# Changing a minibinder against a Roadblock/LAMTOR2 domain protein

The target is a Roadblock/LAMTOR2 domain-containing protein from a Chloroflexota bacterium.

Target sequence: MAGLGVTKHKENLKIRKNTLTRSCPYATVSAQSSAKNLPRLRNQERSEALAQSRTQQLVERLRNLQASSPDIEASAIVSVDGLTIASALPQGIEEDRVSAMSAAMLSLGERIASELGRGALEQVYIKGNQGYVVLMAVGEEAVLTALAREGAKLGLIFLDMRRAAEDIAKLL

Starting binder sequence: MKELLDEIEELGDEILLNGITYEGIRELRERIRELREEVAEAGGEEAEEYDKKARRYSELAGHYQYIYDRRHQ

Folding the sequences together gives this model.
């Protein structure tokens, strides 16, 4: 029994081959000549640089959110699969756990809203005695998570996060 | 200025908790207008901080107005 896909973290669909977009991050076509090797290497380096630049833009959007909404103490962008895409979290917070919990909670909220006839989920917020956690969808593939201090005004938090989520969706 | 801001914050909370109504938006906007008038008369660094908050609540009121209009076309 070949468990090749089991060793991959994301189970990225193994690589398809035939109809892969050549200049996408998944360009994998072999080449005999060094010229073909050069383009493949340059495409991978270009793809990694673009991804790194996008991550920097996303972190900048998180920082802007926190600057314009001072009651937001920390924020992160998480894939719906529970992986961190970008974060502005303080040290001591485990990003992997926050990301997994954020994705699960939003998914459940979406199901509850749909199953109970409440329509599309607008946000989830969790009020603790030390502050809030607020979750919003970013497009179809990500979650914006924010931690807000006790005493935050949720109306302003929701407004700021909705705007940020819309802007972030354009970058994803 | 602080008393008006407190009222603005309470009106914002009421809309969030009890729903968006024409009267709620109108009242919120009126208090924002009054706060901005006090800011303009007072001037100075403290008044600027109140003006920032007034602008934030003006944005919120505009957002609530947009939602209200879509629900009551």
């Amino acid at each position: 029994m070949a468990g090749l896909g089991v060793t991959k973290h994301k189970e990225n669909l193994k690589i398809r081959k035939n109809t892969l977009t050549r200049s996408c991050p998944y360009a994998t076509v072999s080449a005999q000549s060094s010229a073909k090797n050069l383009p493949r290497l340059r495409n991978q380096e270009r793809s990694e640089a673009l991804a790194q630049s996008r991550t920097q833009q996303l972190v900048e959007r998180l920082r802007n959110l926190q600057a314009s909404s001072p009651d937001i103490e920390a924020s992160a962008i998480v894939s719906v699969d529970g992986l961190t895409i970008a974060s502005a979290l303080p040290q001591g917070i485990e990003e992997d756990r926050v990301s997994a919990m954020s994705a699960a909670m939003l998914s459940l909220g979406e199901r509850i809203a749909s199953e109970l006839g409440r329509g599309a989920l607008e946000q989830v917020y969790i009020k603790g005695n030390q502050g809030y956690v607020v979750l919003m969808a970013v497009g179809e593939e990500a979650v914006l998570t924010a931690l807000a201090r006790e005493g935050a005004k949720l109306g302003l938090i929701f407004l700021d996060m909705r705007r940020a989520a819309e802007d972030i969706a354009k970058l994803l | 200025m602080k008393e008006l801001l407190d009222e603005i914050e309470e009106l914002g909370d009421e809309i969030l908790l009890n729903g968006i109504t024409y009267e709620g938006i109108r009242e919120l906007r009126e208090r924002i207008r009054e706060l901005r008038e006090e800011v303009a008369e007072a001037g100075g660094e403290e008044a600027e901080e109140y003006d920032k908050k007034a602008r934030r609540y003006s944005e919120l009121a505009g957002h609530y107005q947009y939602i209200y209009d879509r629900r009551h076309q």

All structures and binding effects here are model predictions, so experiments could show something different.

## L60G

The binder's Leu60, on helix 3, rests against the target's Gly155, Leu156 and Leu159. The binder with L60G is predicted to fall far short of the starting design, which remains the current lead. The mutant has no reliable bound structure. Glycine probably both removes a hydrophobic contact and makes the helix less stable.

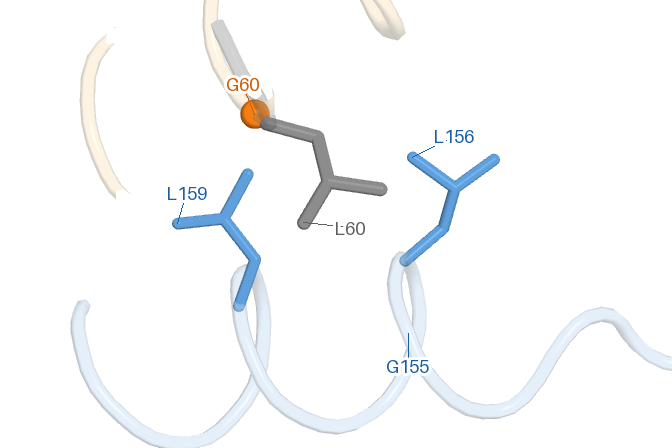
L60G overlaid on the starting pose, with the old residue in gray, the new one in orange and target residues Gly155, Leu156 and Leu159 in blue. In every panel, a dashed line is a polar contact in that particular model; the discussion ignores those that don't recur across predictions.

## R56Y

Arg56, on binder helix 3, forms a salt bridge with the target's Asp160. The predicted grip of the R56Y mutant loosens sharply, and the change is dropped. Its placement on the target is uncertain, but tyrosine has no positive charge to offer the aspartate, which may explain the loss.

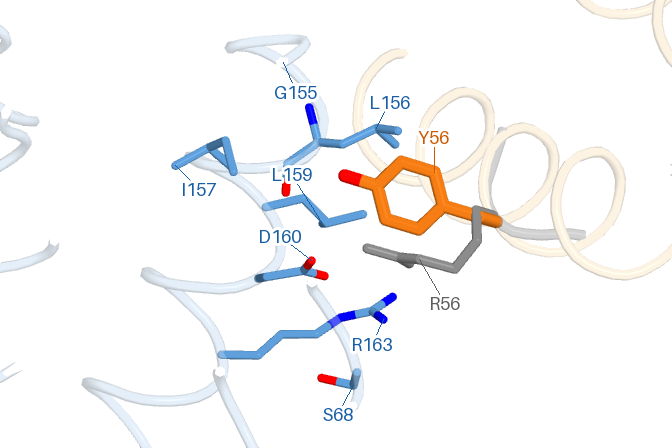
R56Y overlaid on the starting pose, near target residues including Ser68, Leu156 and Asp160.

## E9Q

Glu9, on binder helix 1, lies against the target's Lys153. Once E9Q is made, the binder is expected to hold about as tightly as the current lead, so Glu9 stays. Gln9 still touches Lys153, suggesting that the charge here is dispensable. Nearby, the binder's Asp13 trades its salt bridge to Lys153 for packing against Lys153 and Leu154 and a hydrogen bond to the target backbone.

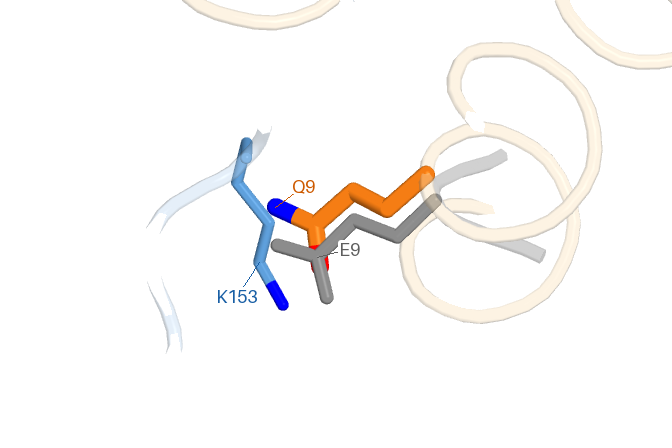
E9Q beside the target's Lys153.

## L60F

Phenylalanine replaces the binder leucine that meets the target's Gly155, Leu156 and Leu159. The computed consequence of L60F is much weaker binding, and leucine is kept. No trustworthy complex emerges. Being hydrophobic is apparently not enough, perhaps because the rigid ring is too bulky to sit so close to the target helix.

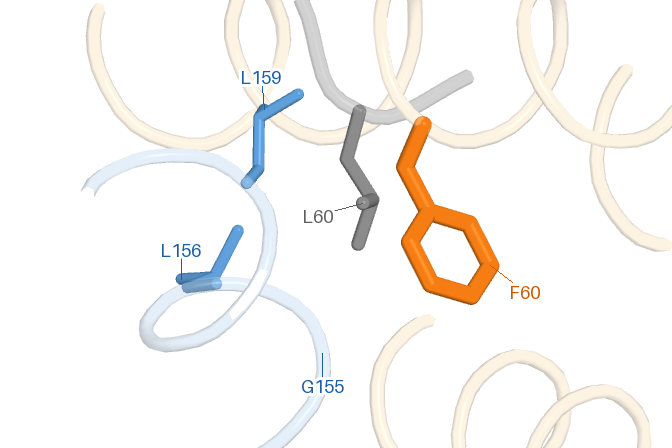
L60F with target residues Gly155, Leu156 and Leu159.

## E59L

Glu59, on binder helix 3, lies along the target's Arg163 and forms a salt bridge with it. In the prediction, the binder with E59L badly underperforms the current lead and is set aside. Its contacts cannot be read reliably. Leucine suits a helix well, so the missing charge pair is the likelier cause.

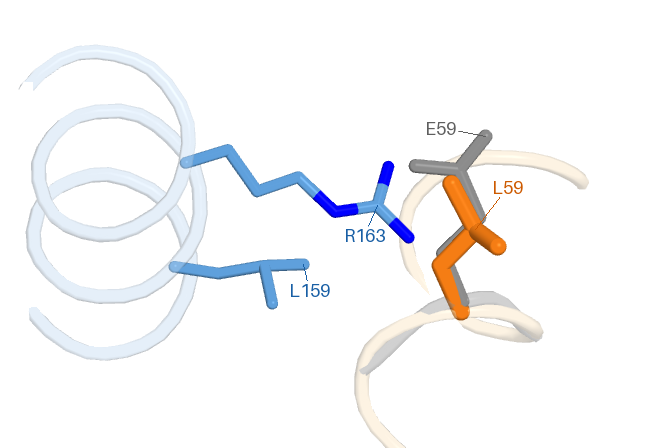
E59L with target residues Leu159 and Arg163.

## L60Q

This change puts a polar amide where the binder's Leu60 covers the target's Gly155, Leu156 and Leu159. The modelled grip of the L60Q mutant slackens greatly, leaving the current lead in place. No binding arrangement is well supported. Glutamine is close to leucine in size, but burying its amide against nonpolar side chains probably costs hydrogen bonds to water.

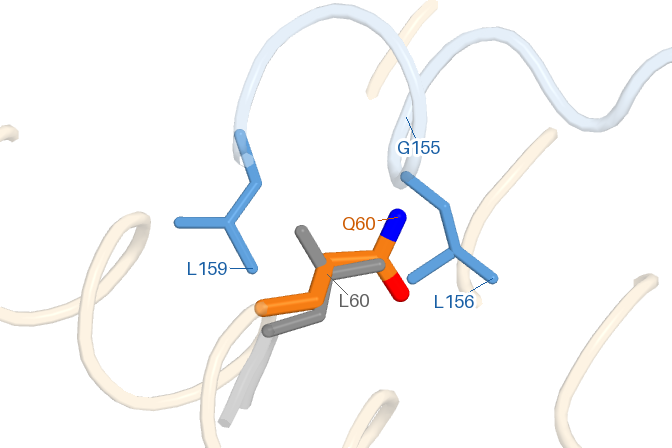
L60Q with target residues Gly155, Leu156 and Leu159.

## E59I

Isoleucine takes the place of the binder's Glu59, the partner of the target's Arg163. Once E59I is made, the binder is predicted to grip far more loosely than the current lead, and glutamate is retained. The mutant cannot be placed with confidence. Like leucine, isoleucine cannot form the salt bridge, and its branching near the backbone may also strain the helix.

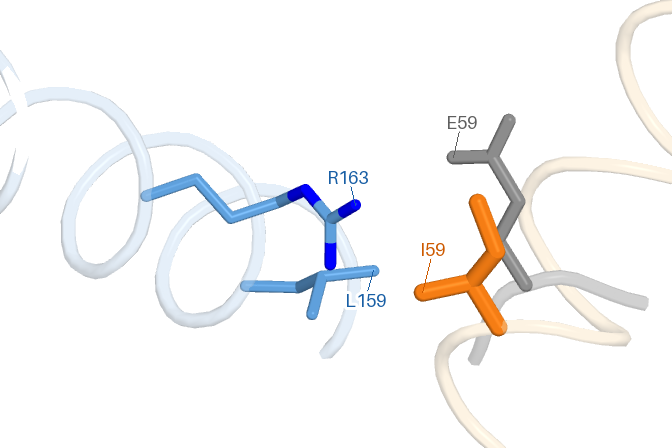
E59I with target residues Leu159 and Arg163.

## L60E

Here a negative charge replaces the binder's Leu60, opposite the target's Gly155, Leu156 and Leu159. The predicted consequence of L60E is severely weakened binding, so it is discarded. The bound structure is uncertain, but a carboxylate is probably costly to bury on this nonpolar patch. Together, the changes at this position suggest that both leucine's shape and its hydrophobicity matter.

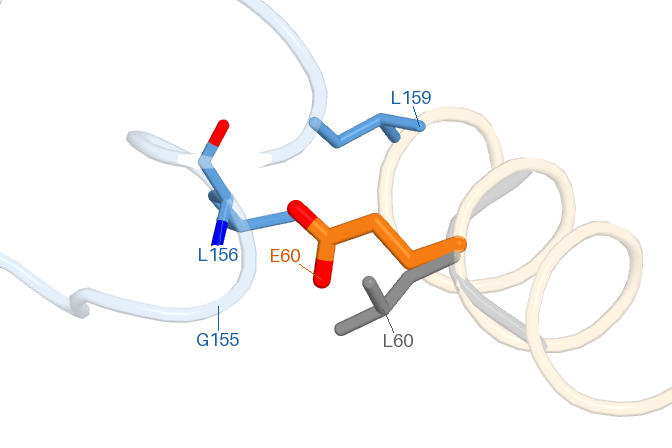
L60E overlaid on the starting pose, with target residues Gly155, Leu156 and Leu159.

## I15L

Ile15, on binder helix 1, makes no consistent contact with the target. The binder with I15L is predicted to outbind the current lead, and takes its place.

Leu15 makes no consistent contact either, but other contacts shift. The binder's Asp13 gives up its salt bridge to the target's Lys153, rests against that lysine instead, and hydrogen-bonds to the backbone of Leu154 and Gly155. The binder's Glu59 loses its packing against the target's Arg163 while keeping the salt bridge. Leucine may seat helix 1 more favorably, although E9Q produces a partly similar shift without a gain, so the contacts do not fully explain the result.

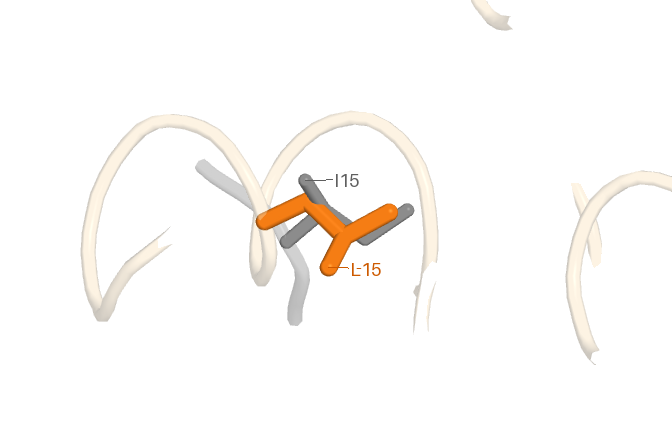
I15L, with no target residue close enough to be drawn.

## D13W

In the current lead, the binder's Asp13 touches the target's Lys153 and Leu154 and hydrogen-bonds to the backbone of Leu154 and Gly155. The computed grip of the D13W mutant loosens drastically, so Asp13 stays. There is no dependable structure to inspect. Aspartate is well suited to accepting hydrogen bonds from the exposed backbone NH groups at the start of a helix, whereas tryptophan cannot do this and probably crowds the site.

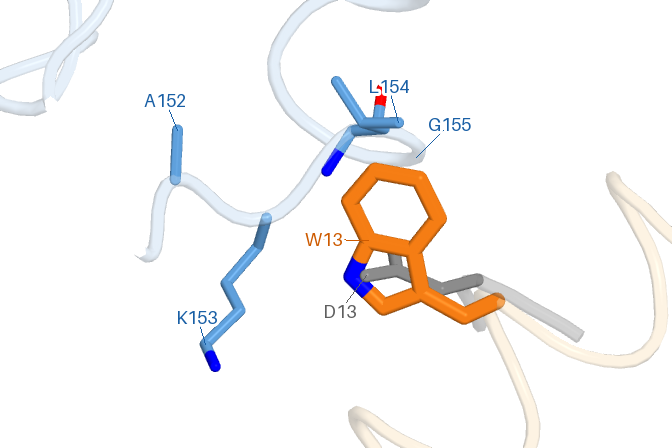
D13W overlaid on the earlier design's pose, with target residues Ala152, Lys153, Leu154 and Gly155.

## G12F

Gly12, on binder helix 1, only grazes the target's Gly155. Once G12F is made, the binder is expected to hold much less tightly than the current lead, and glycine is kept. The mutant has no clear placement on the target. A large ring may disturb the binder's own packing or its approach to the target, but the contacts do not settle this.

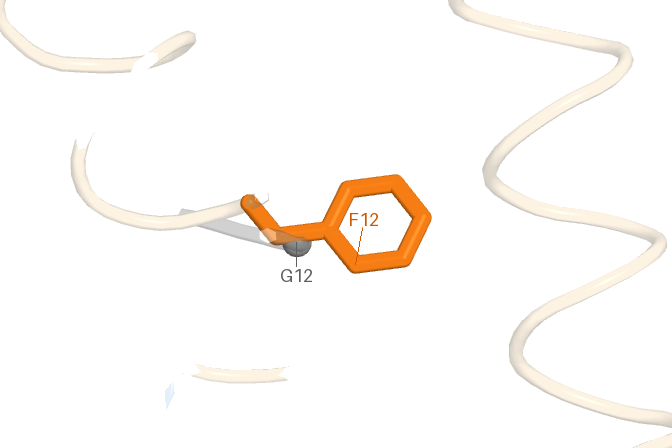
G12F, with no target residue near enough to be shown.

## Y64L

Tyr64, on binder helix 3, makes only glancing contact with the target's Gly155. The modelled consequence of Y64L is far weaker binding, and the change is not carried forward. Leu64 has no lasting target contact, and on helix 1, Asp13 loses its packing against the target's Lys153, as does Leu16 against Leu154. The tyrosine may therefore help position the binder's helices.

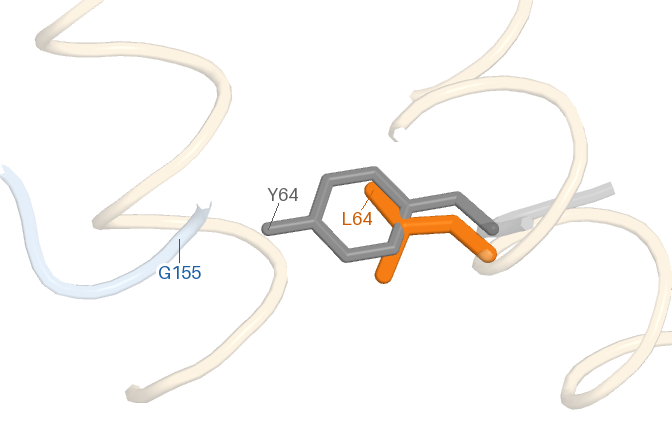
Y64L beside the target's Gly155.

## H63E

His63, on binder helix 3, leans on the target's Leu159. The binder with H63E outbinds the current lead in the prediction, so H63E joins I15L.

Glu63 keeps the Leu159 contact and reaches the target's Arg162, with both packing and a salt bridge. The binder's Tyr64 and Ile67 now meet the target's Phe158, while Leu60 loses touch with the target's Leu156. The gain plausibly comes from placing an acid beside the target's arginines, though the repacking may contribute.

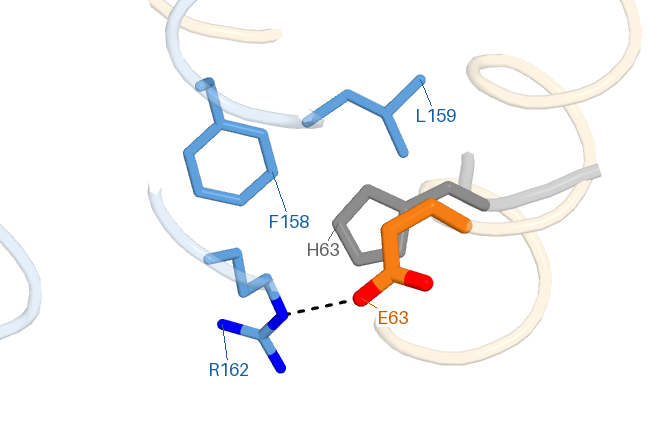
H63E with target residues Phe158, Leu159 and Arg162.

## E59F

The binder's Glu59 still forms its salt bridge with the target's Arg163, and this change substitutes an aromatic ring. The predicted grip of the E59F mutant weakens greatly, and the current lead stands. No convincing complex results. Although rings can stack against arginine, phenylalanine fares like leucine and isoleucine, which points again to a need for the negative charge.

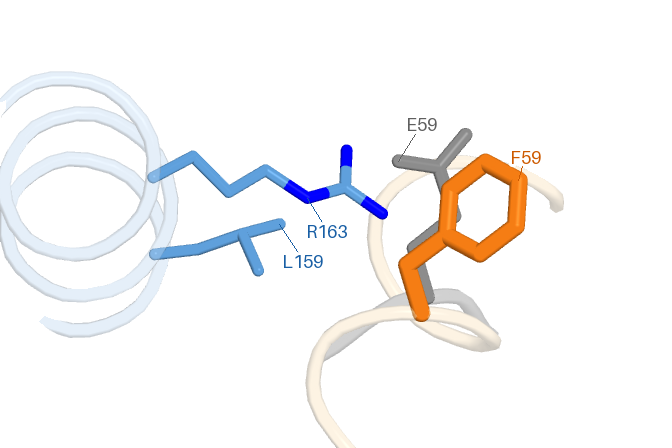
E59F with target residues Leu159 and Arg163.

## L16A

Leu16, on binder helix 1, nestles against the target's Tyr125, Leu154 and Phe158. Once L16A is made, the binder is predicted to grip more tightly than the current lead, and the change is kept.

Ala16 touches only Phe158, which the binder's Leu17 now also reaches. On helix 3, Leu60 regains the target's Leu156, while Tyr64 and Ile67 let go of Phe158. The smaller side chain probably lets neighboring residues settle into a better fit.

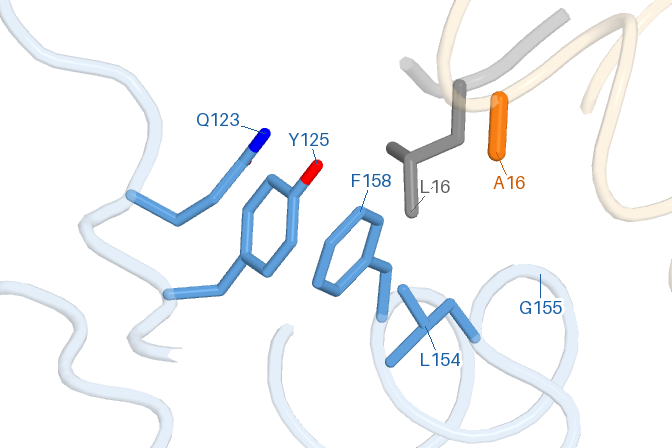
L16A with target residues including Tyr125, Leu154 and Phe158.

## The final design

The best design combines I15L, H63E and L16A. It is predicted to bind far better than the starting design, and its interface is modelled with confidence.

Final sequence: MKELLDEIEELGDELALNGITYEGIRELRERIRELREEVAEAGGEEAEEYDKKARRYSELAGEYQYIYDRRHQ

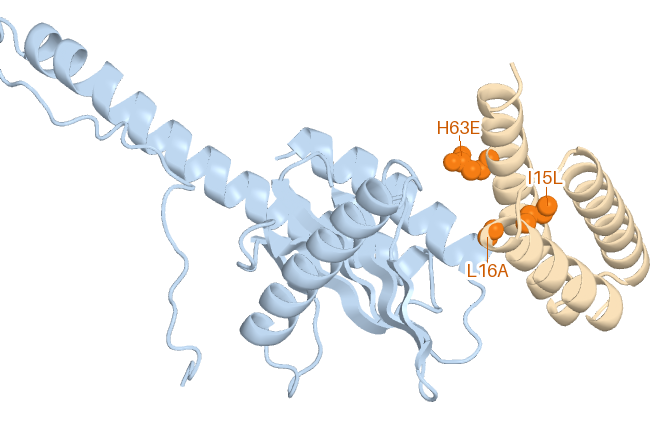
The whole final complex, with the target in pale blue, the binder in pale orange and the side chains changed by I15L, L16A and H63E as orange spheres.

## What this target wants from a binder

The predictions favor a closely fitted hydrophobic center. The binder's Leu60 covers the target's Gly155, Leu156 and Leu159, with Tyr57 alongside on Leu156. On helix 1, a small Ala16 meets the target's Phe158, and Leu17 lies against Tyr125, Leu154 and Phe158.

Around that center, they favor complementary polar groups on the binder: Asp13 for the backbone of the target's Leu154 and Gly155, Arg56 for Asp160, and Glu59 for Arg163. Glutamate is preferred to histidine at binder position 63, although its salt bridge to Arg162 is not seen in the final complex. The binder's Glu9 and Arg71 pair with the target's Lys153 and Glu122, but glutamine serves about as well at position 9 in the starting design, and position 71 is untested. Leu15 and Tyr64 seem to help indirectly, by supporting the binder's shape.

The predictions disfavor glycine, an aromatic ring or a polar side chain at binder position 60, hydrophobic replacements for Glu59, tyrosine at 56, large rings at 12 or 13, and leucine at 64.